The target was a DUF3280 domain-containing protein from Paraburkholderia.

Target sequence: MTVAAAPPAIALLDCVVIDDNAAYNDASVTQSQQARAAMASTELRARIDQRGLYKVADNRPAAALIDGFTKTQDLSACNGCELEIGRKLGVPRVGVCWVQKISNLILNINLRIEDTANGQVVFQRSVDIRGNTDQSWRRGVDALVGLLASEPDATH

Starting minibinder: MVKEIEINGERYRVEIEKDEEKGLIIYKVYNADDEGELPLIAKLEVEPDITDEELEDLAKDIIYDYQLFGVEFFRKHFQ

Folding the sequences together gives this model.
């Protein structure tokens, strides 16, 4: 009888918000949205770890590197900066998360997971969020993790 | 349950109904300024642990988007 191998380690980056209409946001919307991105990041890490899909690494050893990249780049669309972070942390997988806000009714949350060594995408899914609320963002995270759990090749 | 909201001189109606079989709240926002048919702006299913304050804030946020970007923006993403 073989025992299942331990899940691979992953560096999950904080979710960022991509909002082409950000200039039109009331300040309270911007603040709530940033808090929701932090909440989504925490929930995503917790749910992935709790379900044993990946062993979620502590990103703090790469904090200075991450901060440096974040000052000049969008971590969801940088030229391999996410891979450099993964290599700094010594993990085989890196996860990039972003929420695309179309309006306060229509959003989507996205997760892309890559092989740290070569950048090969092993998982990429988008989940629709209807309504810019804490509840809808949490449901989006739950659905995204459910999709990850249903794709066994992604968690090798 | 029905609530009317006035924003920038225009009236909107928020309707909240329970779906007892699913244990969810059906949440609808309408443009109420027209005496004809009430155009539906948004329809959501939400879990009942959402607060009244959060529902009201969501309605205002949706209405502000509707006023700013117009009905065609919402129609692209509304069924």

Nothing was measured in a lab; every structure and outcome here is a computed prediction.

## Variant 1: Tyr64Arg

Tyr64, in the binder's first helix, had no consistent target contact. The Tyr64Arg variant's affinity was estimated to be far higher than the starting design's, making it the baseline for further substitutions. Arg64 formed a salt bridge with target Asp26, while binder Lys43 lost a backbone hydrogen bond. A long, positive side chain reaching a carboxylate probably explained the gain.

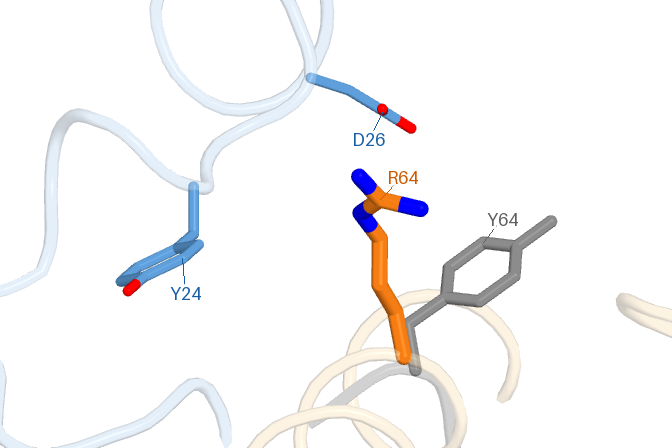
Tyr64Arg beside target Tyr24 and Asp26, with the old side chain gray, the new one orange and target residues blue. In every panel, a dashed line is a polar contact in that particular model; the text counts only contacts that most of the models share.

## Variant 2: Phe69Tyr

Binder Phe69, in the same helix, rested against target Asn21. Here's the deal with Phe69Tyr: it was predicted to bind about the same, so the baseline stayed. Tyr69 added a hydrogen bond to that asparagine, but binder Arg64 lost its salt bridge, possibly cancelling any benefit.

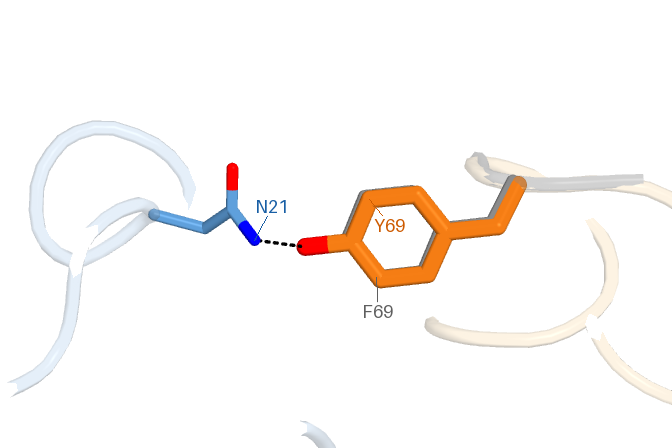
Phe69Tyr next to target Asn21.

## Variant 3: Leu24Gln + Ile62Val

Binder Leu24, in strand 3, had no persistent target contact, and first-helix Ile62 only grazed target Asn104 and Leu105. With Leu24Gln + Ile62Val in place, predicted binding rose sharply, and this became the baseline.

The binder shifted, bringing its Val62 and Asp61 against target Leu105, its Glu54 against target Thr133 and its Arg64 against target Val29, while giving up some contacts in and after strand 4. Gln24 stayed off the interface. The smaller valine may have let the helix settle differently, but neither substitution was tested alone.

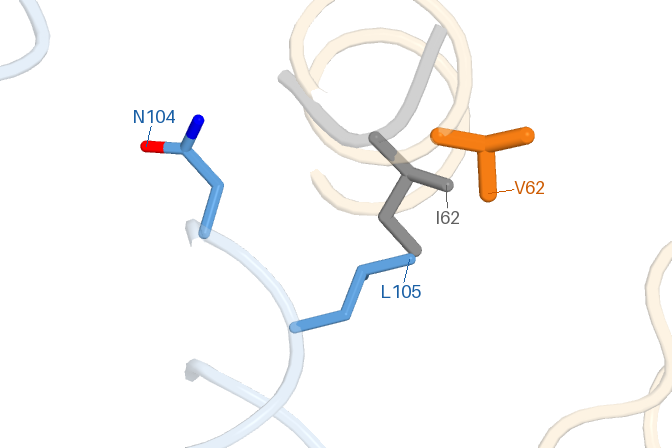
Ile62Val with target Asn104 and Leu105.

## Variant 4: Glu54Gln + Val62Ala + Phe73Val

Binder Glu54 touched target Thr133, Val62 touched target Leu105, and second-helix Phe73 covered target Ser103 and Ile106. In this variant, the modelled interaction was greatly weakened. Gln54 and Val73 lost hold of the target, and Ala62 scarcely reached the leucine. Shrinking two hydrophobic side chains probably left the interface underfilled.

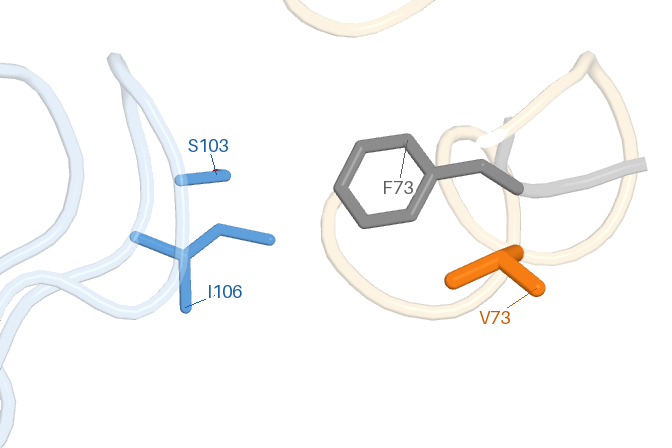
Phe73Val with target Ser103 and Ile106.

## Variant 5: Asp65Arg

Binder Asp65, in the first helix, hydrogen-bonded to target Ser103 and Asn104 and to the backbone of target Asn104 and Leu105. For Asp65Arg, we'd expect binding far weaker than the baseline's. The binder could not be placed reliably. A compact carboxylate suits a loop offering hydrogen-bond donors, and arginine, a bulky donor itself, presumably could not fill that role.

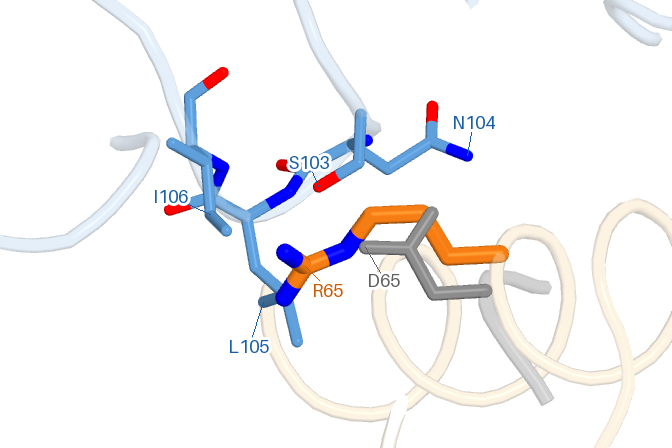
Asp65Arg overlaid on the earlier design's pose, with target Ser103, Asn104, Leu105 and Ile106.

## Variant 6: Asp61Asn + Val62Ile

Binder Asp61 lay against target Asn104 and Leu105, and Val62 shared that leucine. The Asp61Asn + Val62Ile variant's affinity was estimated to be close to the baseline's, and it was not kept. Both positions retained their partners, while contacts elsewhere were traded. Valine therefore seemed dispensable at 62, at least alongside Asn61.

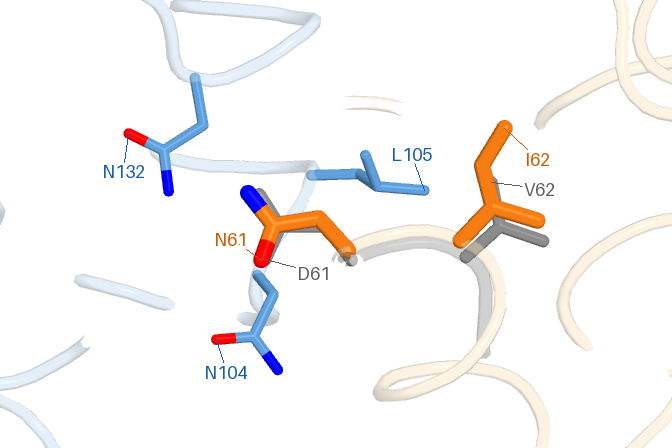
Asp61Asn + Val62Ile near target Asn104, Leu105 and Asn132.

## Variant 7: Glu45Gln + Glu47Gln + Phe73Ile

Binder Glu45, in strand 4, brushed target Arg130 and Gly131. Glu47, in the following loop, formed salt bridges with target Arg130 and Arg139, and Phe73 met target Ser103 and Ile106. The verdict on this trio: it was predicted to bind far worse. No dependable binding arrangement emerged. Removing charges near the arginines, losing the aromatic ring, or both could have been responsible.

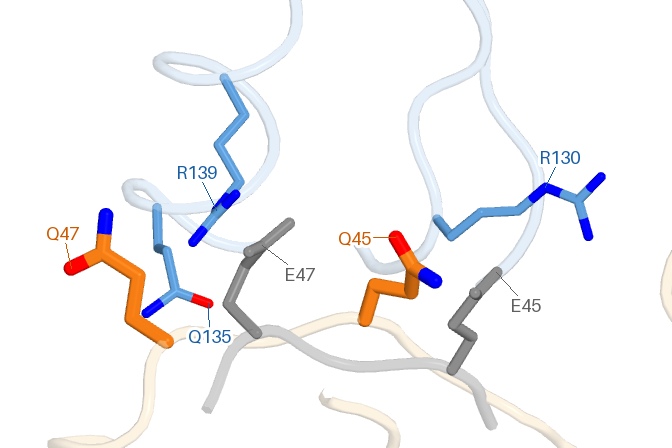
Glu45Gln + Glu47Gln near target Arg130, Gln135 and Arg139.

## Variant 8: Asp65Leu + His77Arg

Binder Asp65 gripped the target's Ser103 to Leu105 stretch, and second-helix His77 leaned on target Ile106. With Asp65Leu + His77Arg in place, predicted binding fell steeply. The binder's placement became uncertain. Leucine's side chain cannot hydrogen-bond, a likely cause, though a charge beside the target's isoleucine may also have hurt.

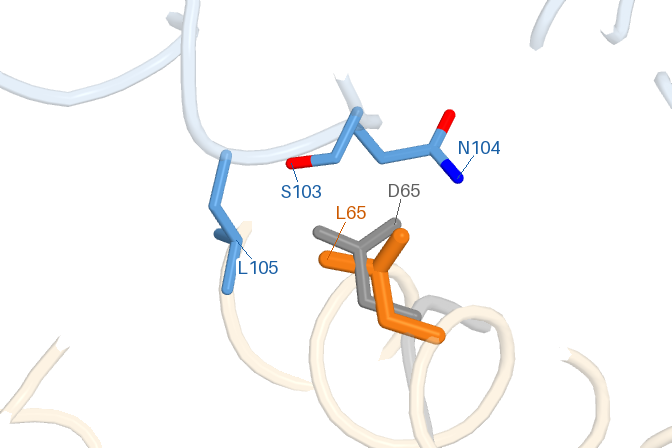
Asp65Leu superimposed on the earlier design's pose, with target Ser103, Asn104 and Leu105.

## Variant 9: His77Tyr

Binder His77 had target Ile106 as its partner. In the His77Tyr variant, the computed interaction was weakened. Tyr77 sat against the same isoleucine, so the contacts did not explain the drop.

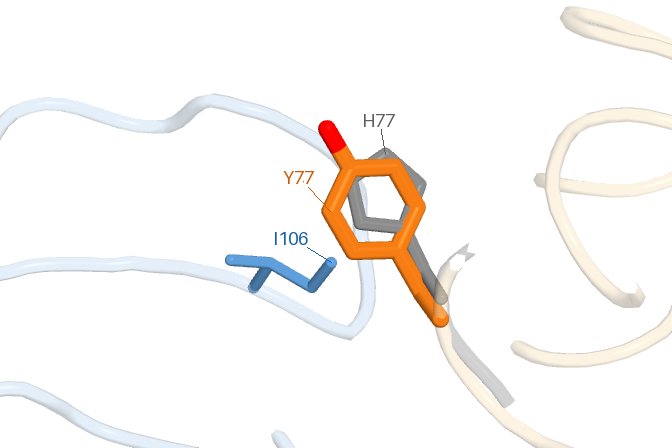
His77Tyr beside target Ile106.

## Variant 10: Arg64Met + Asp65Glu

Binder Arg64 paired with target Asp26, hydrogen-bonded to target Ser28 and touched target Val29 and Asn104, while neighboring Asp65 held the target's Asn104 loop. For Arg64Met + Asp65Glu, we'd expect much weaker binding than the baseline's. There was no trustworthy pose to inspect. Methionine cannot form the salt bridge, and glutamate may have been too long for the loop despite keeping the charge.

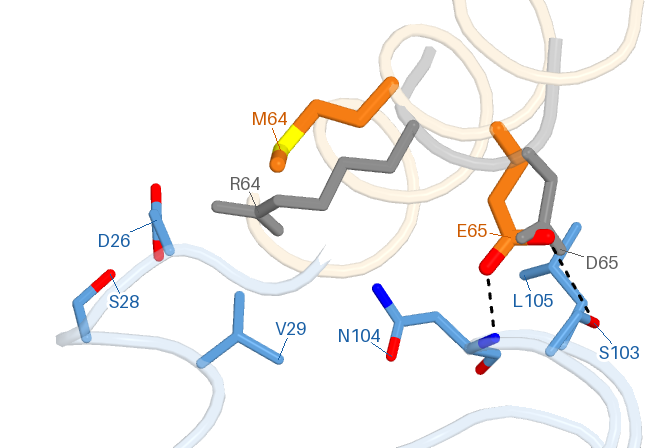
Arg64Met + Asp65Glu with target Asp26, Ser28, Val29 and Ser103 to Leu105.

## Variant 11: Asp61Leu

Binder Asp61 sat against target Asn104 and Leu105. The Asp61Leu variant's affinity was estimated to be far lower than the baseline's. Leu61 touched target Asn104 and Asn132 but left Leu105, and target Arg139 switched its salt bridge from binder Glu47 to Glu54. A greasy side chain between two polar amides may have unsettled the fit.

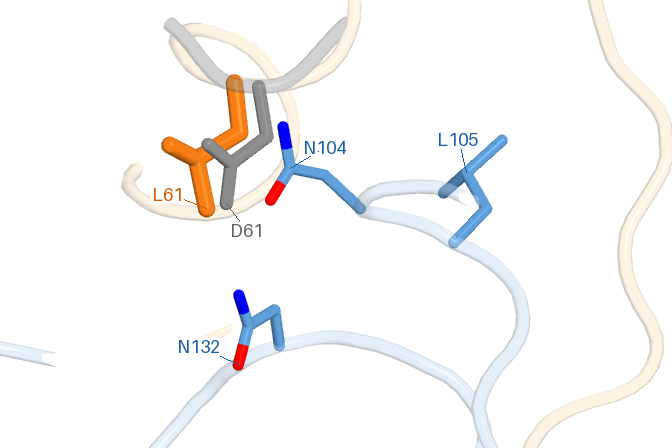
Asp61Leu among target Asn104, Leu105 and Asn132.

## Variant 12: Leu55Met

Binder Leu55, in the first helix, made no lasting target contact. The short version for Leu55Met: it was predicted to bind about the same, and was not carried forward. Methionine did not engage the target either, probably why the swap mattered little.

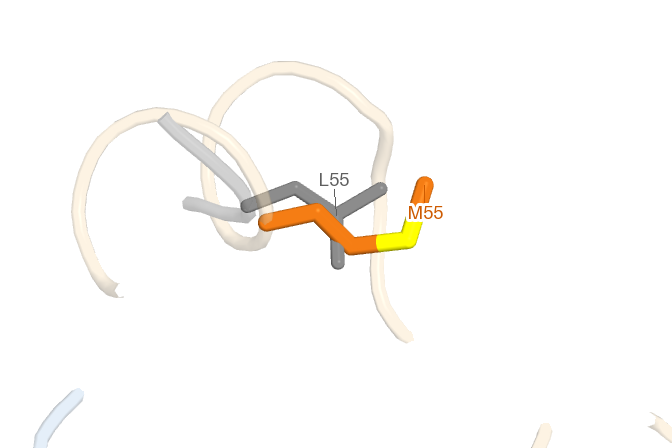
Leu55Met, with no target residue near enough to draw.

## Variant 13: Gln24Leu + Glu45Pro

Binder Gln24 was off the interface, and Glu45 only skimmed target Arg130 and Gly131. With Gln24Leu + Glu45Pro in place, predicted binding stayed level, leaving the baseline unchanged. Pro45 rested on target Arg130, Leu24 found no partner, and binder Asp49 lost its salt bridge to target Arg139. Each substitution from variant 3 had now been reversed, alongside another change, without clear cost, so the source of that gain remained unresolved.

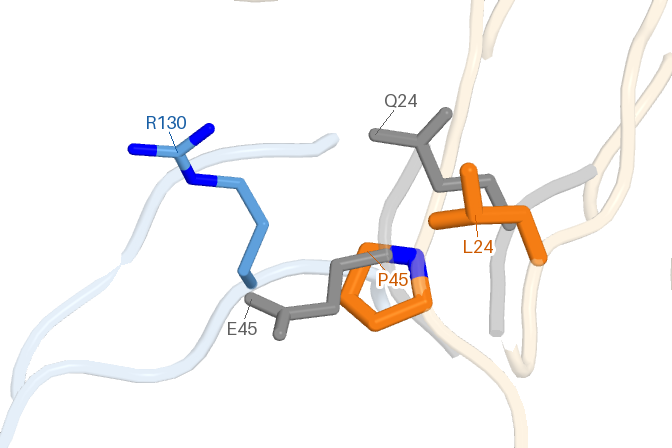
Gln24Leu + Glu45Pro, with target Arg130.

## Variant 14: Glu47Gln + Asp61Phe + Asp65Ser

Binder Glu47 bridged target Arg130 and Arg139, while Asp61 and Asp65 both met target Asn104 and Leu105. In this variant, the predicted interaction was severely weakened. No convincing complex formed. Serine probably could not reproduce aspartate's hydrogen bonds, but the lost charge at 47 and the ring at 61 were also suspects.

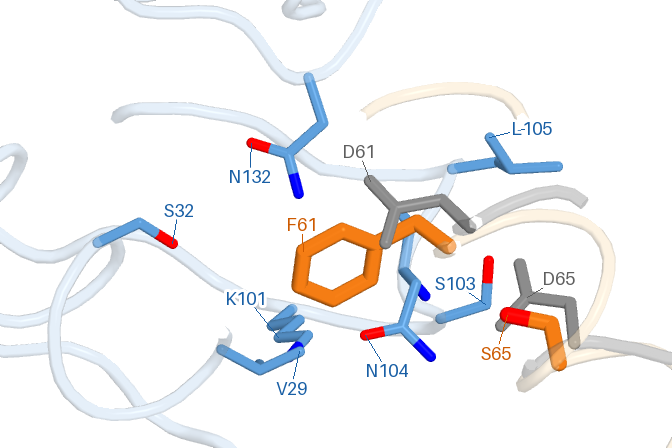
Asp61Phe + Asp65Ser laid over the earlier design's pose, with target residues including Ser103, Asn104, Leu105 and Asn132.

## Variant 15: Glu47Asp + Leu68Gln

Binder Glu47 reached both target Arg130 and Arg139, and first-helix Leu68 lay on target Tyr24. For Glu47Asp + Leu68Gln, we'd expect weaker binding than the baseline's. Asp47 kept only the bridge to target Arg139, while Gln68 stayed on the tyrosine and hydrogen-bonded to target Asn104. Shorter reach at 47 or poorer hydrophobic packing at 68 may have outweighed that new bond.

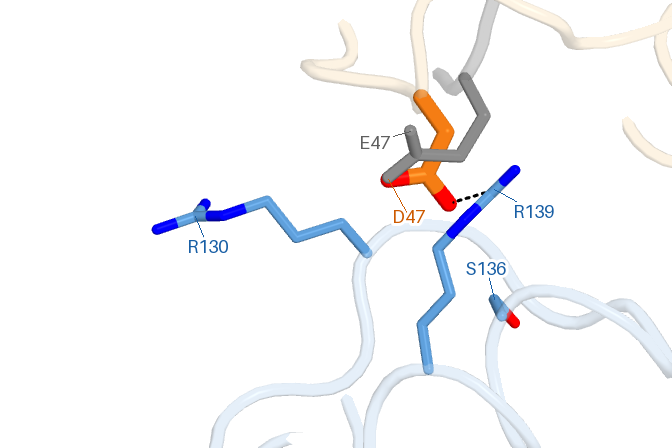
Glu47Asp with target Arg130, Ser136 and Arg139.

## Variant 16: Glu45Tyr + Glu47Tyr + Asp61Tyr

Binder Glu45 lightly touched target Arg130 and Gly131, Glu47 paired with target Arg130 and Arg139, and Asp61 met target Asn104 and Leu105. The triple-tyrosine variant's affinity was estimated to be far below the baseline's.

The binder moved. Tyr47 and Tyr61 gained backbone-mediated hydrogen bonds with target Gln135 and Asn132, respectively, but Tyr45 had no stable contact, and the salt bridges from binder positions 47 and 64 disappeared. The added bulk apparently could not replace charge pairing.

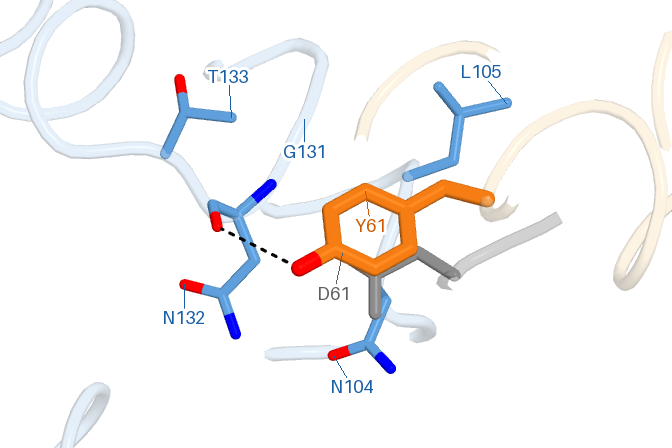
Asp61Tyr with target Asn104, Leu105 and Gly131 to Thr133.

## Variant 17: Leu40Phe + Leu68Ile + His77Tyr

Binder Leu40, in strand 4, had no regular target contact, whereas Leu68 touched target Tyr24 and His77 touched target Ile106. Here's how this combination came out: it was predicted to bind better, and became the baseline.

Ile68 and Tyr77 kept the same partners, and Phe40 stayed off the target, so the contacts offered no clear explanation. Since His77Tyr alone had been unfavorable, one or both companions probably helped, perhaps by adjusting packing.

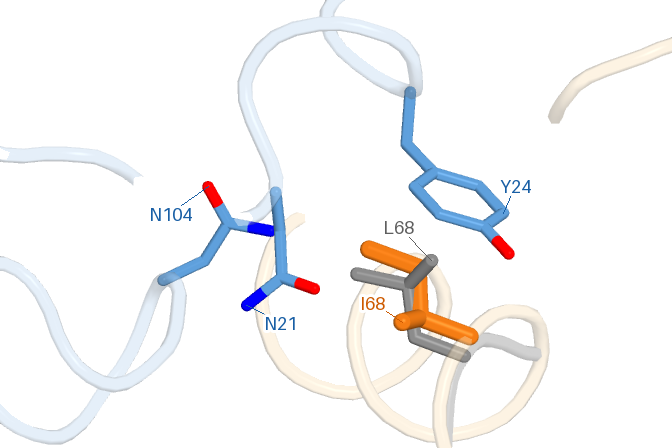
Leu68Ile with target Asn21, Tyr24 and Asn104.

## Variant 18: Asp61Asn

Binder Asp61 still rested on target Asn104 and Leu105. With Asp61Asn in place, predicted binding held level, and the baseline stood. Asn61 made the same contacts, suggesting that size and polarity mattered more here than charge.

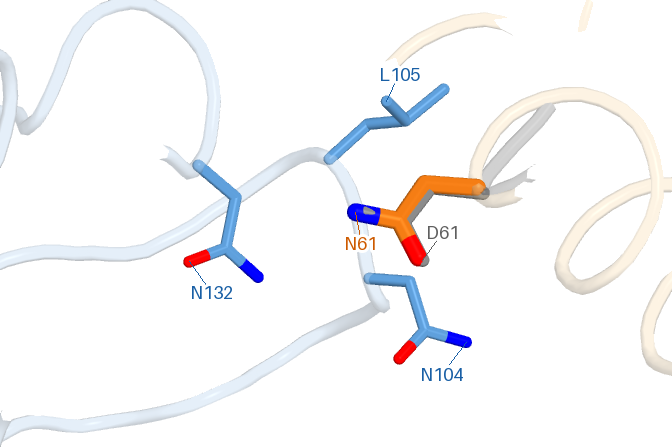
Asp61Asn beside target Asn104, Leu105 and Asn132.

## The best design and what the predictions favor

The best design was variant 17, carrying Leu24Gln + Leu40Phe + Ile62Val + Tyr64Arg + Leu68Ile + His77Tyr. It had a confidently modelled interface and was predicted to bind far better than the start.

Final sequence: MVKEIEINGERYRVEIEKDEEKGQIIYKVYNADDEGELPFIAKLEVEPDITDEELEDLAKDVIRDYQIFGVEFFRKYFQ

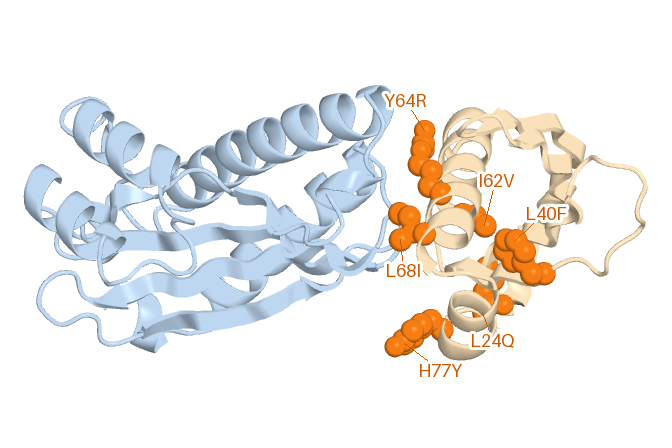
The final complex, with the target pale blue, the binder pale orange and side chains that differ from the start as orange spheres.

The predictions favor a binder with aspartate at 65 to hydrogen-bond with target Ser103 to Leu105, arginine at 64 facing target Asp26, and acidic residues at 47 and 49 near target Arg139. Around those, they favor hydrophobic packing: valine or isoleucine at 62 on target Leu105, an aliphatic residue at 68 on target Tyr24, and phenylalanine at 73 over target Ser103 and Ile106. Binder position 61 does best small and polar, as aspartate or asparagine.

They argue against replacing binder Asp65, since every variant that did so lost a reliable pose, and against hydrophobic or bulky residues at 61. Shrinking binder Phe73 and neutralizing or shortening Glu47 also look risky, although those substitutions were only tested in combination.